Interface mutations in a minibinder against a RelE/ParE family toxin

The surface covered by the binder combined helical and strand residues with several loops, and presented aromatic side chains among lysines and arginines. It belonged to a type II toxin-antitoxin system RelE/ParE family toxin from a Flavobacteriales bacterium.

Target sequence: MAKAVRWTPQAIDSYIEVLAWLRKQWTAKEEQHFVEDVERTVRYIVKFPRGFRSAGHARLREAPIKPYNLLLYRIDPAAIVIIGLFDMRRHPKALRHLKRGWREK

Starting binder, 71 residues in three helices: MAWRAAYLREARKNPDARRELNALQDEFQEILDELVESYTGDDEEEVEARMRAEDDAFWENFERIVERYLQ

Predicted starting complex, target first:
């Protein structure tokens, strides 16, 4: 029923990068809230893998994490694979793709 | 053409836009928590479909807020 969760090396690196940026810009409490939001979002995904919108590929989906981040994940037969954590401001091609998805329909 | 991330970044510099987007996401998280907590195992497909509908509504509202502050 519930799938295992796996983080790619890229996803781990992207998560560490966001945390490092938050530590420089925000308080320790804000960093902890972000960590909690990531964990909460992964729990939603494990429970309901298709509950978040498509990221433009059949198996890729994206979940929003406050304040401006996207958690990208892939649904595999035996696992939920976390692909990365991306700031929508820093990934213009990915964001442009998402924006087109919002507006095409 | 799709707009650039620079425009979204400019809207997010506005304190009012930030407050609205944060409030929107807080409401979305509360809805998701309620859906997950109320799930009894009988209606997995129905709960997932409702979650998808709420996610679609979230993104529609997110885009509207961002676009309003880009004007």
């Amino acid at each position: 029923m519930a799938k295992a969760v796996r983080w790619t090396p890229q996803a781990i690196d992207s998560y560490i990068e966001v945390l490092a940026w938050l530590r420089k810009q925000w308080t320790a409490k804000e960093e902890q809230h972000f960590v909690e939001d990531v964990e909460r979002t992964v729990r939603y995904i494990v429970k309901f893998p298709r509950g978040f919108r498509s990221a433009g590929h059949a198996r890729l989906r994206e979940a929003p994490i406050k304040p401006y981040n996207l958690l990208l994940y892939r649904i595999d037969p035996a696992a939920i694979v976390i692909i990365g954590l991306f700031d929508m401001r820093r990934h213009p091609k990915a964001l442009r793709h998402l924006k087109r998805g919002w507006r095409e329909k | 053409m799709a707009w650039r991330a620079a425009y979204l970044r400019e809207a997010r510099k506005n304190p009012d836009a930030r407050r609205e987007l944060n409030a929107l996401q807080d409401e979305f998280q509360e809805i998701l928590d309620e859906l997950v907590e109320s799930y009894t195992g009988d209606d997995e497909e129905e709960v997932e479909a409702r979650m998808r509908a709420e996610d679609d509504a979230f993104w529609e509202n997110f885009e509207r807020i961002v676009e309003r502050y880009l004007q």

All structures and binding changes were computed predictions, not measurements. Each variant was made from and compared with the template, the best design at that point. Mutations always refer to the binder.

A2E, E48W and M51Y together were predicted to diminish binding greatly. In the template, A2 near the N terminus grazed target R96. On helix 3, E48 lay against target F48 and hydrogen-bonded to the R50 backbone, while M51 rested on target F48, G51 and F52. The variant could not be placed reliably, so crowding by the larger rings was only a possible explanation.

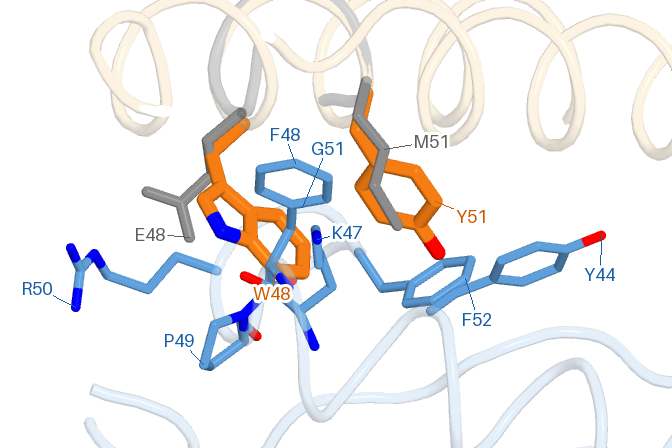
E48W and M51Y laid onto the template's pose near target F48, R50, G51 and F52, with old side chains gray, new ones orange and target residues blue. Dashes in these pictures mark polar contacts in a single prediction; the text goes by what most predictions agree on, which may be fewer bonds.

For F28I, on helix 2, the predicted effect was negative. The phenylalanine had touched both F52 and P64 of the target, whereas isoleucine held no consistent contact. The shorter, branched side chain probably could not span this hydrophobic patch. Elsewhere, binder R4 gained a salt bridge to target E62 but approached the like-charged K99.

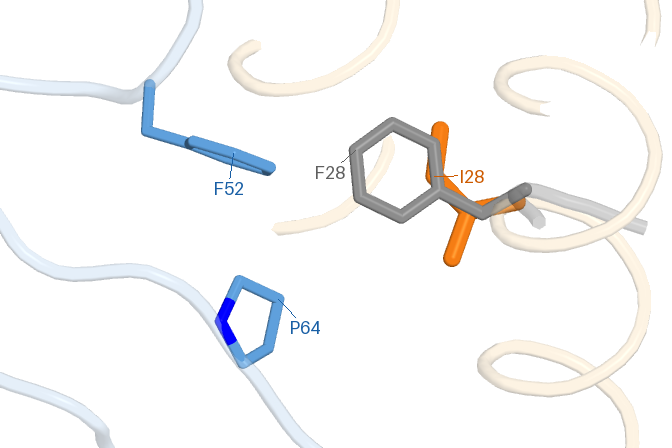
F28I beside target F52 and P64.

The helix 3 mutations E48N, M51L and F62P had a strongly negative predicted effect. The first two altered residues facing the target loop from F48 to F52, while F62 had only brushed target Y68 and M88. No dependable binding arrangement emerged. Proline lacks the backbone amide hydrogen that a helix uses and may have distorted helix 3, although its effect was not isolated.

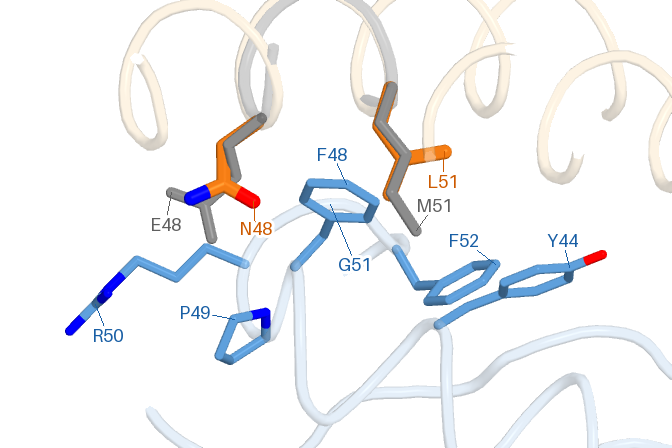
E48N and M51L near target F48, R50, G51 and F52.

Q25F, S38R and M51F were jointly predicted to boost binding. On helix 2, Q25 had touched only target K66, but F25 lay along P64, I65, K66 and P67. Binder F51 kept the methionine's partners and also reached target Y44. Position 38 made no stable contact before or after. The two rings plausibly buried more nonpolar surface, outweighing lost hydrogen bonds to the target backbone at R50 and G51, but neither could be credited alone. This variant became the template.

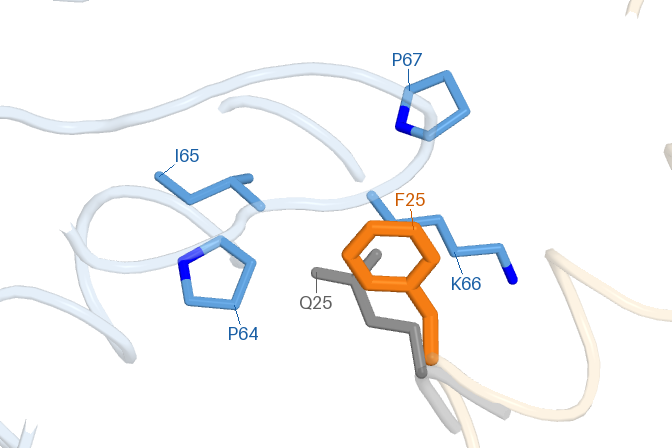
Q25F alongside target P64, I65, K66 and P67.

With D55E, on helix 3, the predicted effect was strongly negative. The aspartate had sat against target F52 and hydrogen-bonded to the R53 backbone. Glutamate preserved both interactions and added contact with R53, but the binder shifted on the target. This suggested that an extra methylene could be accommodated only by disturbing the wider fit.

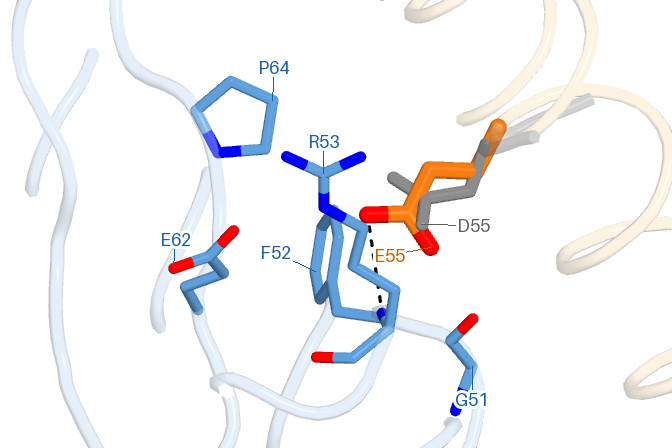
D55E with target G51, F52, R53, E62 and P64.

Combining F28M, Q29D and D33E on helix 2 was predicted to diminish binding. M28 retained target F52 but lost P64. D29 replaced the glutamine's hydrogen bonds to target D37 and R40 with a salt bridge to R40, bringing its negative charge close to D37. E33 kept the hydrogen bond to target Y44 and added a salt bridge to R43. The new ion pairs apparently did not repay the reduced packing and the repulsion.

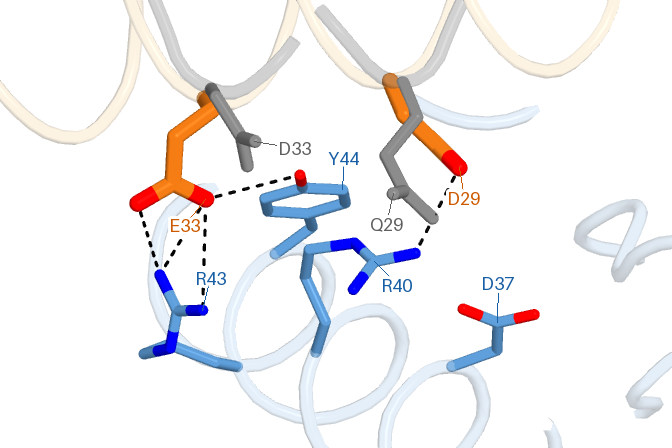
Q29D and D33E facing target D37, R40, R43 and Y44.

The variant carrying N22E, V47L and F51Y had a large negative predicted effect. Each position kept its target partners: K66 for residue 22 on helix 2, F48 for residue 47 on helix 3, and Y44, F48, G51 and F52 for residue 51. The contacts therefore did not explain the result, though burial of the tyrosine hydroxyl was one conceivable cost.

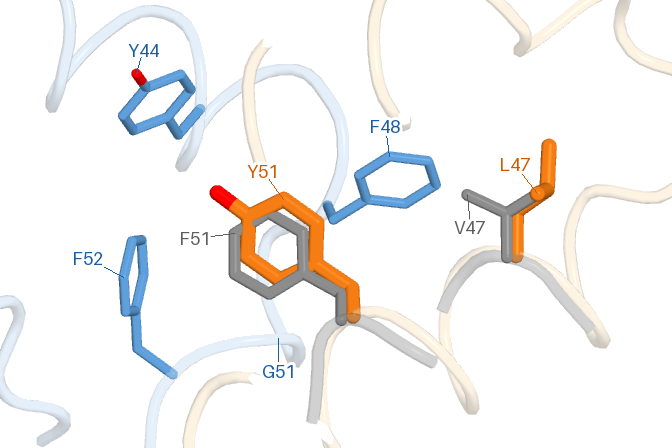
F51Y and V47L near target Y44, F48, G51 and F52.

D26E, V36S and V47T were predicted to diminish binding. On helix 2, V36 had nestled against target Y44, K47 and F48, whereas S36 offered only a hydrogen bond from its backbone to K47. E26 maintained the salt bridge to target K66, and T47 still met target F48. Replacing two valines with polar residues probably weakened the hydrophobic cover around that ring.

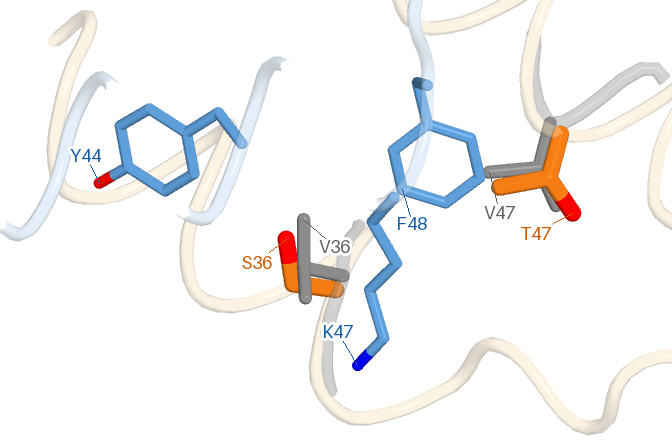
V36S and V47T beside target Y44, K47 and F48.

For L8Q, F25Q and E48Q, the predicted effect was negative. Residue 8 on helix 1 left target M88 and R89 for W21 as the binder moved. Q25 again touched only target K66, and Q48 lost contact with target F48 and a salt bridge to R50. The result was consistent with a useful ring at position 25, although the other mutations could have contributed.

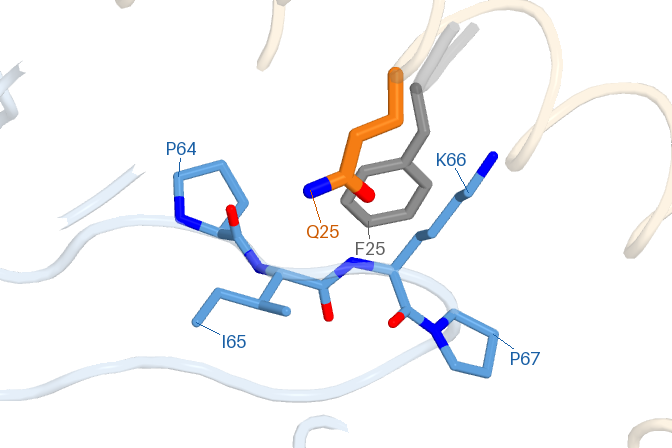
F25Q alongside target P64, I65, K66 and P67.

L8F, D33E and F51L were predicted to diminish binding sharply. F8 kept target M88 but lost R89, and E33 only skimmed target Y44, to which the aspartate had hydrogen-bonded. L51 reached target F48 and G51 but no longer Y44 or F52. Binder Q29 also lost its hydrogen bonds to target D37 and Y44, so loosening around Y44 was a likely cause.

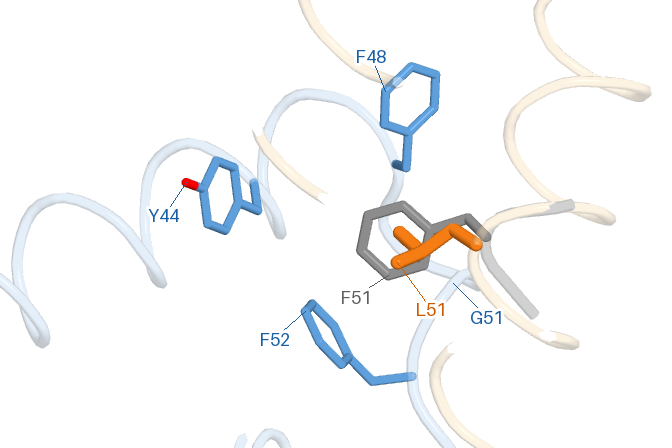
F51L among target Y44, F48, G51 and F52.

The predicted effect of D26E, L32E and R52K was strongly negative. In the template, D26 paired with target K66, R52 on helix 3 touched target G51, and L32 on helix 2 lay against target Y44 and F52. The variant's position on the target was uncertain. Since the other two mutations conserved charge, the likeliest cause was L32E, which put a carboxylate where leucine had met aromatic rings.

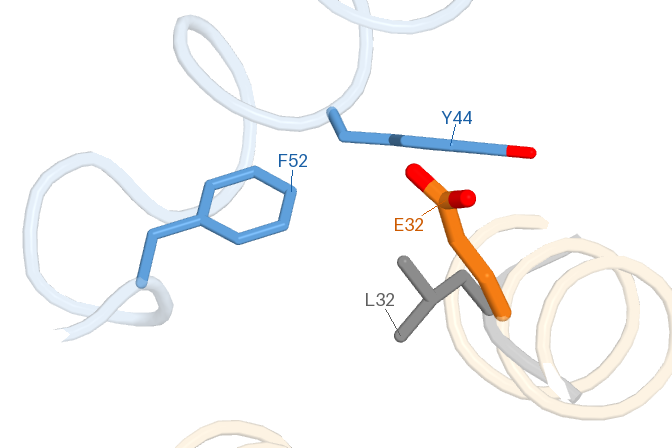
L32E laid onto the template's pose beside target Y44 and F52.

D55L alone was predicted to diminish binding greatly. Leucine could not reproduce the aspartate's side-chain hydrogen bond to the target R53 backbone, and no trustworthy model of the complex resulted. Together with D55E, this implied that the site needed both a hydrogen-bond acceptor and a short reach.

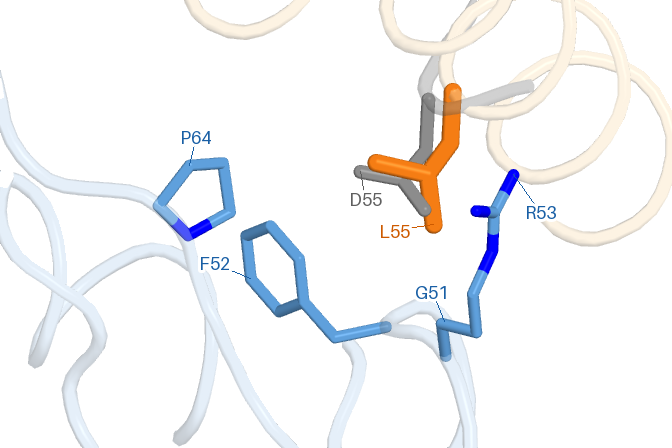
D55L with target G51, F52, R53 and P64.

For Y39A, E44Y and V47K, the predicted effect was positive. In the loop before helix 3, A39 kept the tyrosine's contact with target F48 but gave up target K47. On helix 3, E44 had scarcely reached target F48, while the new binder Y44 rested against it and hydrogen-bonded to the backbone of target K47. Binder K47 still met target F48, presumably through its aliphatic stem, and binder D33 gained a salt bridge to target R40. A better grip on the target loop may have explained the gain, though no mutation was tested separately. All three were carried into the template.

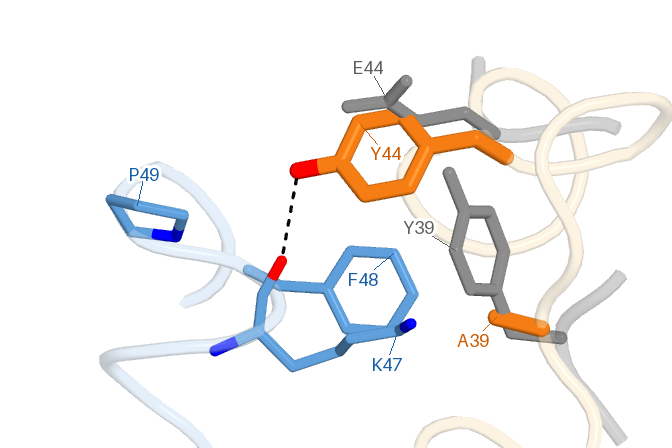
Y39A and E44Y around target K47, F48 and P49.

F28Y, Q29F and F51I together had a large negative predicted effect. Y28 retained target P64 but lost F52. F29 leaned on target D37 and R40 without the glutamine's hydrogen bonds, and I51, like leucine earlier, missed target Y44 and F52. Binder Y44 also lost its hydrogen bond to target K47. Poorer cover of target F52 and a nonpolar ring at a charged site were both plausible penalties.

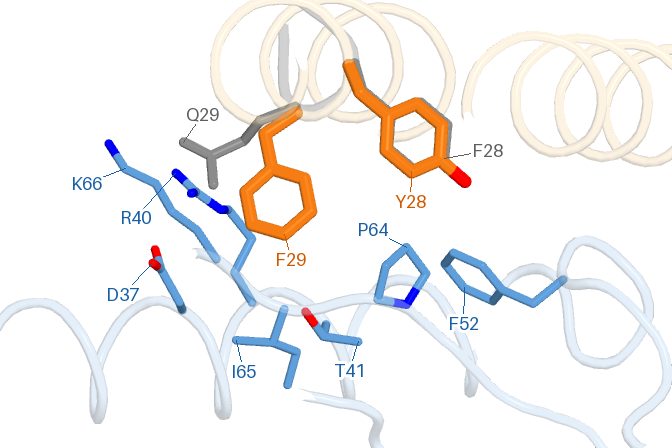
Q29F and F28Y near target D37, R40, F52 and P64.

R12Y, on helix 1, was predicted to boost binding. The arginine had touched target Y68 and R89, holding its positive charge near that of R89. Tyrosine instead lay against target P67 and Y68 and hydrogen-bonded to the P67 backbone. Elsewhere, binder A5 gained contact with target R89, and binder L21 lost target Y68. This single mutation probably helped by exchanging repulsion for ring packing and a polar anchor, and it was retained in the template.

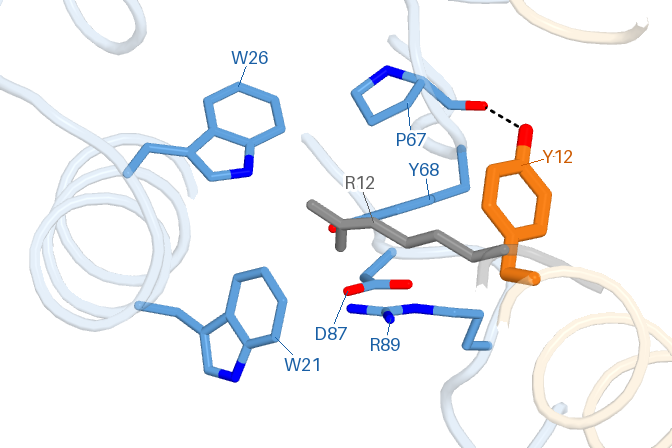
R12Y with target P67, Y68, D87 and R89.

With M1N, L35K and F51L, the predicted effect was strongly negative. The N-terminal residue left target M88 and only grazed P92, while residue 35 on helix 2 stayed at the fringe of target F48. L51 again lost target Y44 and F52, and binder Q29 again lost its hydrogen bonds to target D37 and Y44. The recurrence of this pattern with different accompanying mutations pointed to F51L, without proving it responsible.

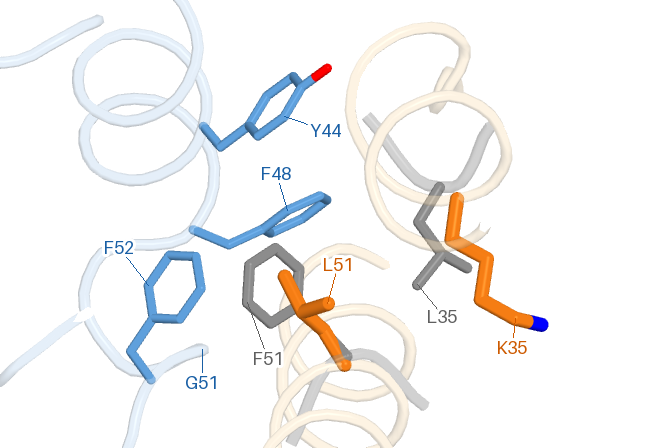
F51L and L35K near target Y44, F48, G51 and F52.

The best design overall was the R12Y variant, which also carried Q25F, S38R, Y39A, E44Y, V47K and M51F. Together these mutations were predicted to boost binding greatly over the starting design, and the interface was modelled with confidence.

Final sequence: MAWRAAYLREAYKNPDARRELNALFDEFQEILDELVERATGDDYEEKEARFRAEDDAFWENFERIVERYLQ

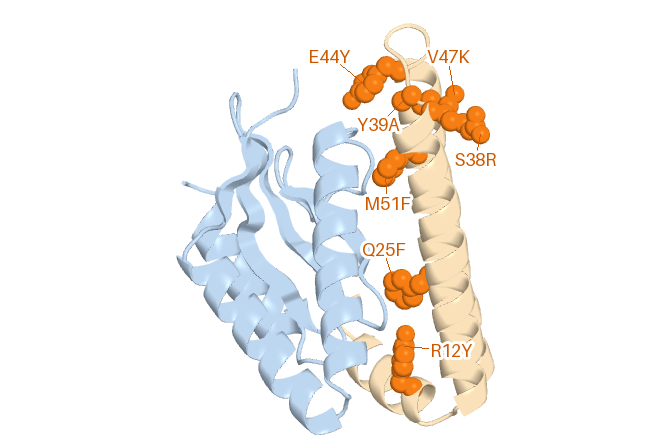
The final complex, with the target pale blue, the binder pale orange and side chains that differ from the start shown as orange spheres.

The predictions favored a binder that covered target Y44, F48, F52 and P64 with closely fitting hydrophobic side chains. Binder F25, F28 and F51 supplied rings, and L32 and V36 supplied aliphatic packing. Binder F58 and W59 also met target P64 but were never varied. At the edges, the favored design had tyrosines at binder positions 12 and 44, each combining packing with a hydrogen bond to the target backbone. The preferred polar residues were a short aspartate at 55 for the target R53 backbone, a neutral glutamine at 29 for target D37 and R40, an aspartate at 33 for target Y44, and an acid at 26 for target K66.

Single mutations argued most clearly against isoleucine at binder position 28, a longer or nonpolar residue at 55, and arginine at 12 beside target R89. With less certainty, because the mutations came in groups, the predictions also disfavored aliphatic residues or tyrosine at 51, polar residues at 25, 32 and 36, an acid or a ring at 29, and proline within helix 3.